Side-chain choices in a minibinder for a bacterial PTS EIIA protein

The target is a bacterial PTS EIIA type-2 domain-containing protein, and the chain used here may be just one domain of it.

Target sequence: MDLTDNLKRQNIFLKAKSTNRWDLINEMVDLAAKNREVEPSDSDEIKKSLIDREKSMSTGIGNGVAIPHCTTAKVQDIIIVISIIPRGLDFDSIDNQPVKIVILLLVPKNKLTQHIKTLANIAKLMSNENLRNKLLAIKTPDGIIKTIKDFEKVKR

The binding site combines helical surfaces, neighboring loops and a histidine on a strand. The binder is a 91-residue miniprotein.

Starting design: LVEKLEKKMKKLEKKVKKAKSFEEAAKIAKKAAKKIWKEFPGEIPYLLLTPIPEEDEEKGEITYTFEFFIGLKEDEKEYKFEVKYIAPLKR

Co-folded model of the target and the binder:
Amino acid sequence: MDLTDNLKRQNIFLKAKSTNRWDLINEMVDLAAKNREVEPSDSDEIKKSLIDREKSMSTGIGNGVAIPHCTTAKVQDIIIVISIIPRGLDFDSIDNQPVKIVILLLVPKNKLTQHIKTLANIAKLMSNENLRNKLLAIKTPDGIIKTIKDFEKVKR
Amino acid sequence: LVEKLEKKMKKLEKKVKKAKSFEEAAKIAKKAAKKIWKEFPGEIPYLLLTPIPEEDEEKGEITYTFEFFIGLKEDEKEYKFEVKYIAPLKR
């Protein structure tokens, strides 16, 4: 599954104000609710699931990347929200470095076999240093999508 | 490298089975993940550790499977390793 198949420009969050990972997760879910990717009435349950998952085991996979995620019955398709935070946030990452690229992922429960594979594919894509460096410099949602799409074609 | 990771996971499972709680087991698994990532610089492009709970009401048990998804540079493949912690259902 290509990341850009489920990525919408409205869900690219370049102006996050949060100073910690917990507030950032809440902000990103609020954006998804505002954009009708999730029902606003489901926001609290989704936030709790994401925060519980992050508390059990940090999703900071190293190299400035985190992938907060959960499975939920409250979405019908995979929902992706991306935040680029050049200043960095602490995610208790595996390499103890600040996180600057956050990819929030909501996976429908009826796609359980895709759940782990989707995470691994995102992690593999974000392991590319050139992609990470370009994403940190881009100032527009359309630029972010185009760049990710270009790198997905090369990886294939 | 896969053989080294398999050996590490076998040792890890022995430690995890001795844990007294999910929190202790998770701490052991997280520490192992950090160590593996540091030990092989440049060889592991990504490592994702995911705890997956599964309840078995018939046995009165809950199994936490710590899935290590590890990408290796040498063959550009990903590998999955599982380490299980089994506890009684408390309520």

Every structure here is a computed model of binder and target together, and every outcome is predicted from such models rather than measured. Each mutant alters the binder and is compared with the working design, meaning the best one so far.

1. Problem: What does I52V, in strand 1, do to the starting design? Solution: It is predicted to be neutral. Isoleucine only grazes target I116, and the shorter valine makes no lasting contact, so there seems to be little to lose. I52 stays.

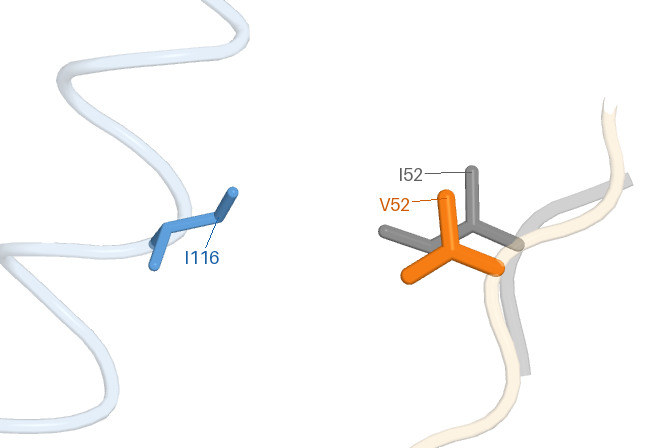
I52V beside target I116, with the old side chain gray, the new one orange and the target blue. Throughout, dashed lines are the polar contacts of just the one model drawn; the text follows the consensus of the predictions, so the two can differ.

2. Problem: How does L49P, also in strand 1, fare? Solution: It scores about level with the working design and is not kept. Proline still rests against target M57, but the backbone hydrogen bond to target R53 disappears, as does the contact of binder K30 with M57. Neither appears essential in this design.

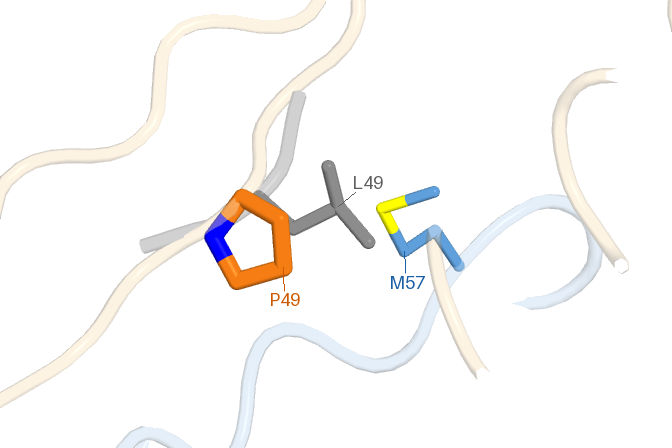
L49P beside target M57.

3. Problem: What follows from the loop substitution P45F? Solution: Predicted binding is essentially unchanged. Proline lightly brushes target N63 and S127, whereas phenylalanine makes a backbone hydrogen bond to N63 and lies against S127. These added contacts bring no evident advantage, and P45 stays.

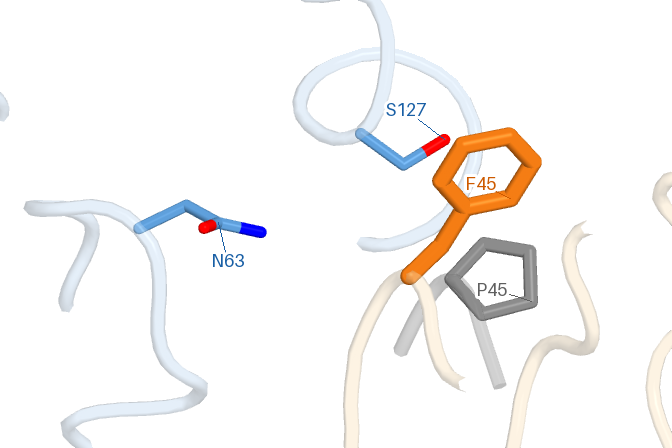
P45F with target N63 and S127.

4. Problem: How does A26V, in helix 2, compare? Solution: It is expected neither to help nor to hurt. Both side chains only skim target S56 and M57, suggesting that a little more nonpolar bulk is tolerated without being useful. A26 stays.

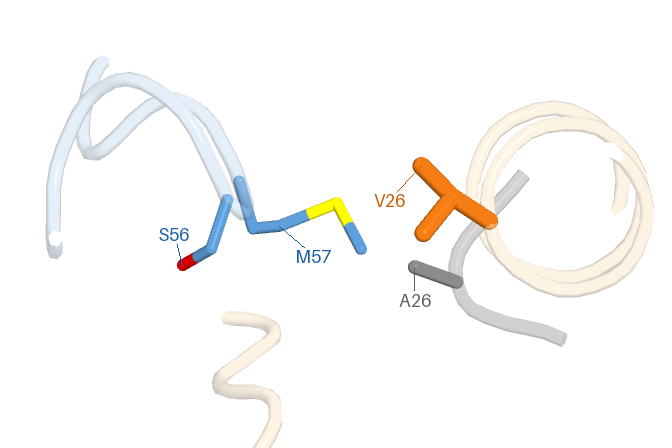
A26V with target S56 and M57.

5. Problem: What is the effect of F22S, in helix 2? Solution: The substitution is predicted to be neutral. Phenylalanine leans on target S56, while serine has no persistent partner. The starting design apparently does not depend on this contact, and it remains the working design.

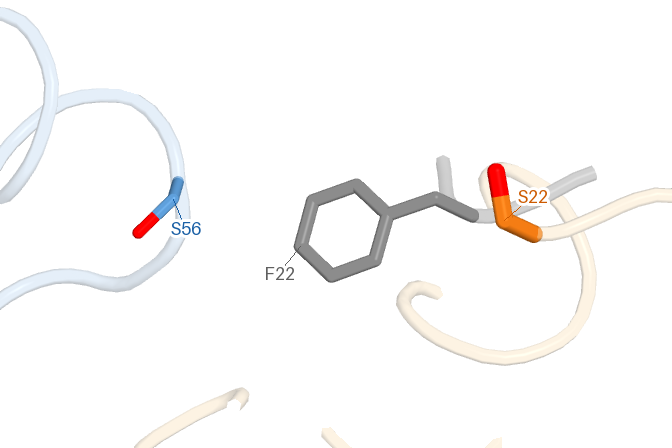
F22S beside target S56.

6. Problem: What happens with K30H, in helix 2? Solution: The mutant is predicted to bind much more tightly and becomes the working design. Histidine keeps lysine's contact with target M57 but gives up its salt bridge to target D92. Elsewhere, binder L48 gains contact with target A120. A compact ring may suit the methionine surface and let the binder settle better, outweighing the lost charge pair.

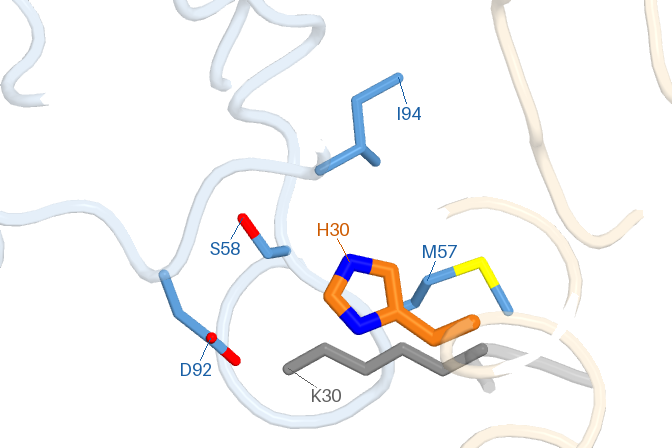
K30H with target M57, S58, D92 and I94.

7. Problem: With H30 in place, what does I52L do in strand 1? Solution: It scores about the same as the working design. Isoleucine now sits against target I116, and leucine does likewise, so either nonpolar shape seems adequate. I52 is retained.

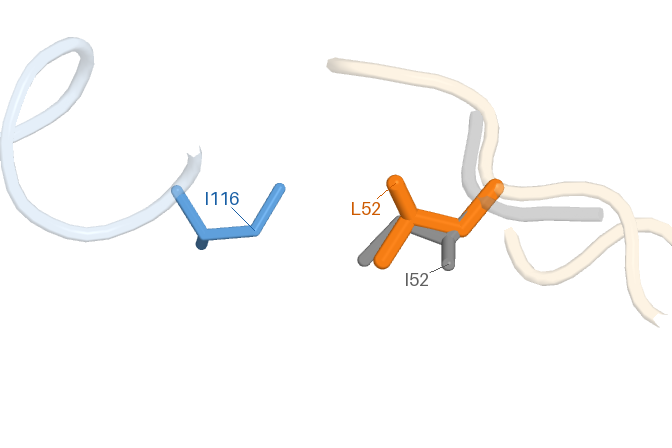
I52L beside target I116.

8. Problem: How does F22L, in helix 2, fare? Solution: It is predicted to be strongly deleterious and is dropped. Leucine loses the ring's contact with target S56. Serine lost that contact without penalty before K30H, so the contact alone does not explain the result. The position's importance may depend on the rest of the binder.

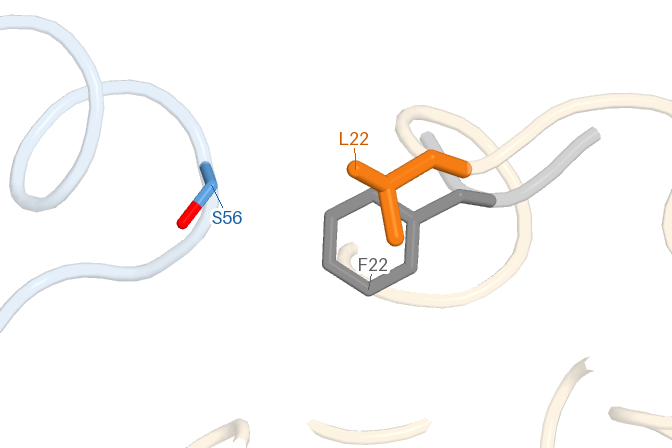
F22L beside target S56.

9. Problem: What follows from H30I, in helix 2? Solution: The mutant is predicted to bind far more weakly, so H30 stays. Isoleucine still meets target M57, but binder K34 loses its salt bridge to target D92 and its hydrogen bond to target N96, and binder W37 loses touch with target N63. The branched side chain may shift how the helix lies along these loops.

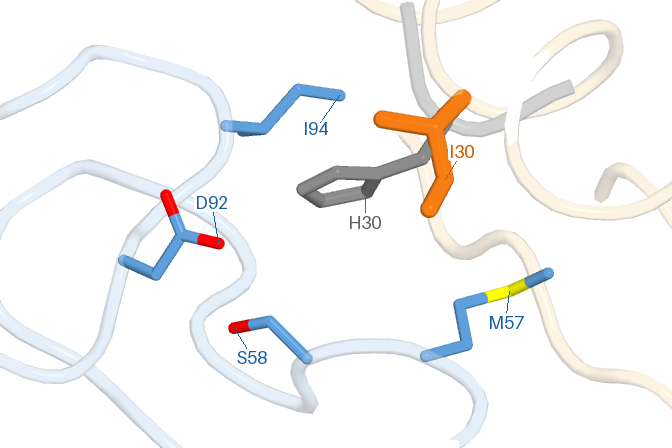
H30I with target M57, S58, D92 and I94.

10. Problem: What is the effect of T50Y, in strand 1? Solution: It is predicted to impair binding and is not adopted. Threonine only brushes target R53, H69 and L119, whereas tyrosine presses against target H69, H115, I116 and L119. Binder F69, however, loses its contact with target A120. The large ring may gain its contacts at the expense of the neighboring strand's fit.

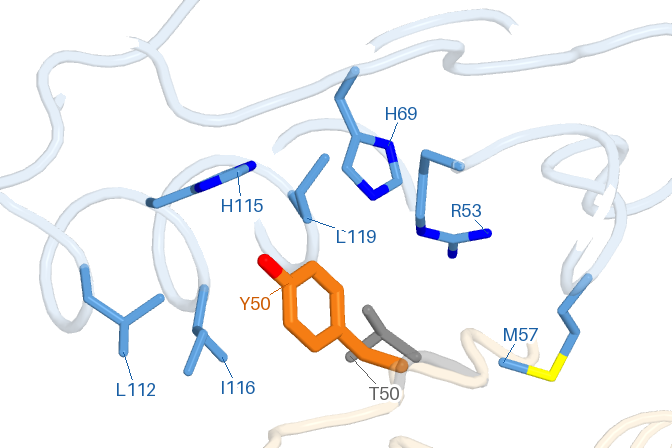
T50Y with target residues including H69, H115, I116 and L119.

11. Problem: How does A26D, in helix 2, compare? Solution: It scores far below the working design and is discarded. Alanine lies at the edge of target S56 and M57. The mutant cannot be placed reliably on the target, so its contacts are unknown. Since valine was tolerated earlier, the cost of burying a charge near methionine is a plausible but tentative explanation.

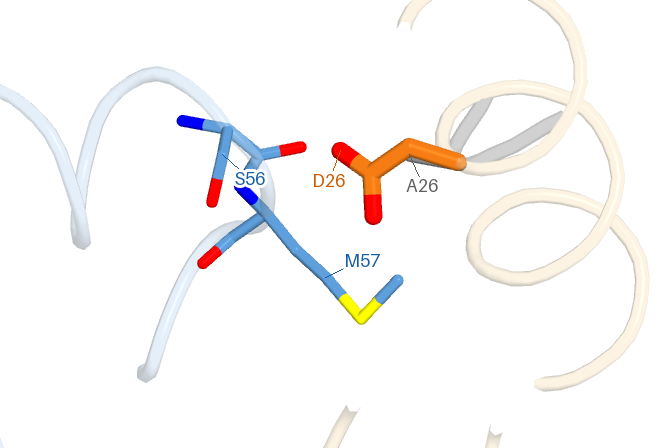
A26D laid onto the earlier design's pose, with target S56 and M57.

12. Problem: What happens with W37F, in helix 2? Solution: The substitution is expected to hurt, and W37 stays. Tryptophan spans target N63, I94 and D95, while phenylalanine keeps only I94 and D95. The smaller ring seems unable to bridge the two target loops.

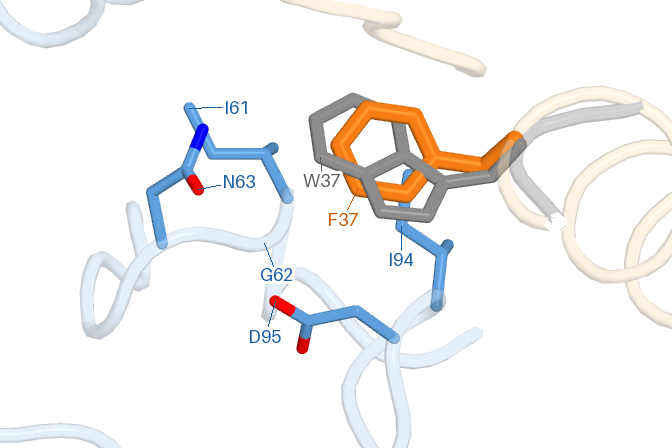
W37F with target I61, G62, N63, I94 and D95.

13. Problem: What does T50W do in strand 1? Solution: This mutant is predicted to bind more weakly and is set aside. Tryptophan turns threonine's glancing contacts with target H69 and L119 into closer packing, but binder F69 again parts from target A120. The same loss with tyrosine and tryptophan suggests that bulk here disturbs the surrounding fit.

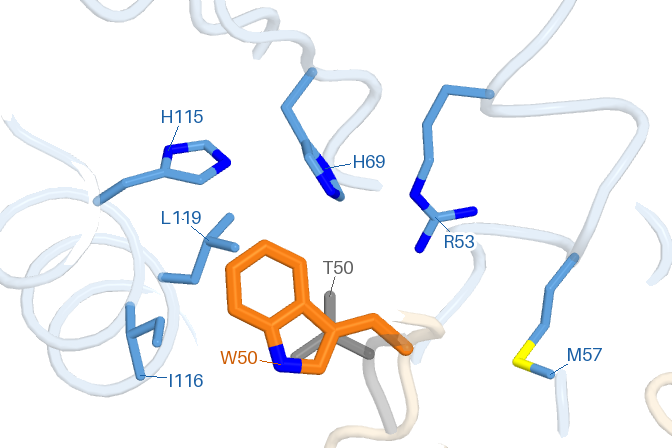
T50W with target residues including R53, H69 and L119.

14. Problem: How does P51Y, in strand 1, fare? Solution: It is predicted to improve binding greatly and joins K30H in the working design. Tyrosine keeps proline's contacts with target R53 and M57, and adds both packing and a hydrogen bond with target S56. Binder A26 now meets target M57, and binder T50 forms hydrogen bonds to target R53 and H69. The gain probably reflects both the polar aromatic side chain and a better-seated strand.

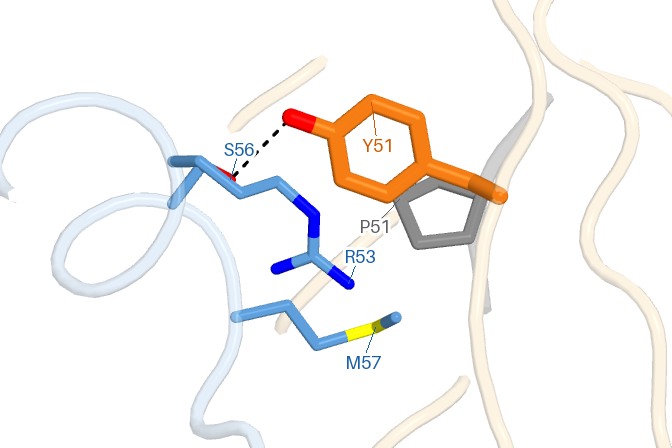
P51Y with target R53, S56 and M57.

15. Problem: With Y51 in place, what follows from the adjacent T50Q? Solution: It is predicted to be deleterious, so T50 stays. Glutamine lies against target L119 but loses threonine's hydrogen bonds to target R53 and H69 and its contact with target I116. A new contact between binder H30 and target D92 evidently does not compensate. As with the aromatic substitutions, the side chain may be too long for this spot.

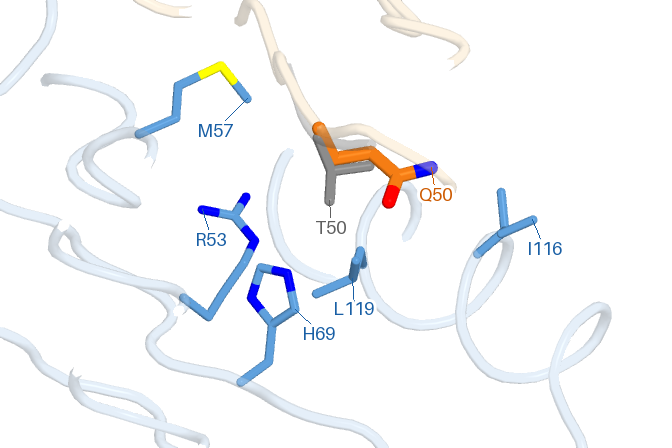
T50Q with target R53, M57, H69, I116 and L119.

16. Problem: What is the effect of E67Y, in strand 2? Solution: Predicted binding hardly changes. Glutamate scarcely reaches target I116, while tyrosine rests on it. Binder I52 and F69 already cover that residue, which may leave little to gain. E67 is retained.

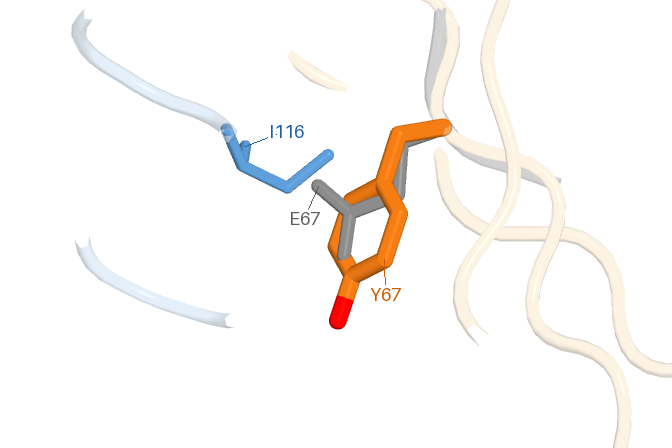
E67Y beside target I116.

17. Problem: How does W37A, in helix 2, compare? Solution: It scores below the working design and is not kept. Tryptophan's contacts with target N63, I94 and D95 shrink to a faint touch on I94. Together with W37F, this suggests that the position needs the reach of the full indole ring.

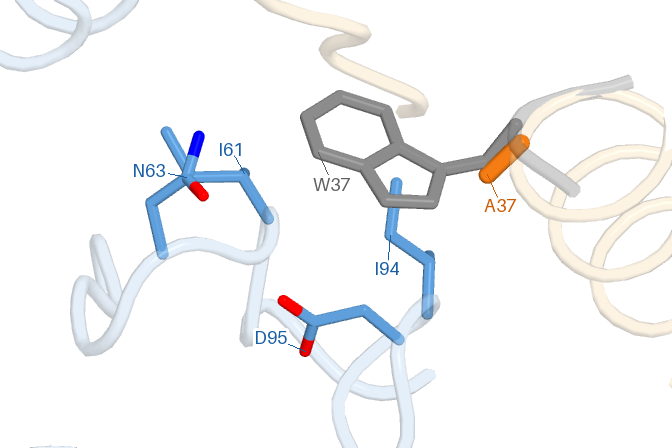
W37A with target I61, N63, I94 and D95.

The best design overall is K30H + P51Y. It is predicted to bind much more tightly than the starting design, and its interface is modeled with confidence.

Final design: LVEKLEKKMKKLEKKVKKAKSFEEAAKIAHKAAKKIWKEFPGEIPYLLLTYIPEEDEEKGEITYTFEFFIGLKEDEKEYKFEVKYIAPLKR

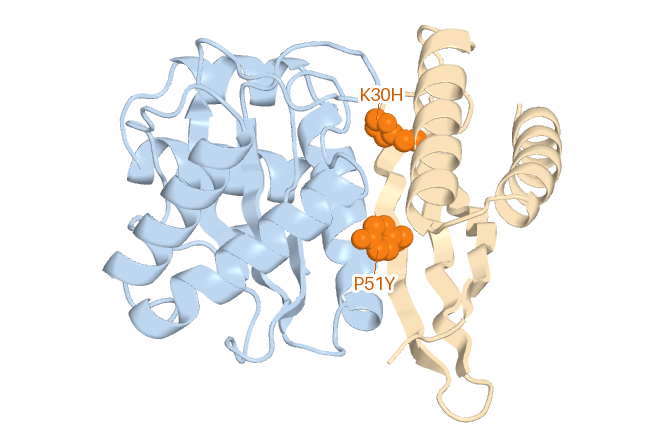
The final complex, with the target pale blue, the binder pale orange and the side chains changed by K30H + P51Y as orange spheres.

The predictions favor a binder that surrounds target M57. Histidine at binder position 30 and tyrosine at 51 give the large gains, with Y51 also hydrogen bonding to target S56, while binder A26, L49 and F66 complete the patch. They also favor tryptophan at 37, spanning target N63, I94 and D95, and a small, polar threonine at 50, facing target R53 and H69.

In the final model, binder K34 pairs with target D92, and binder E78 with target K117. Binder Y46, L48, I52 and F69 cover the target's helical surface from L112 to S127. Of these binder positions only 52 is varied, and it tolerates similar aliphatic side chains.

The predictions argue against larger side chains at binder position 50, smaller ones at 37, aspartate at 26, isoleucine at 30 and, with H30 present, leucine at 22. Extra aromatic contact at 45 or 67 brings no expected benefit, so a new contact is best judged by how the whole interface responds.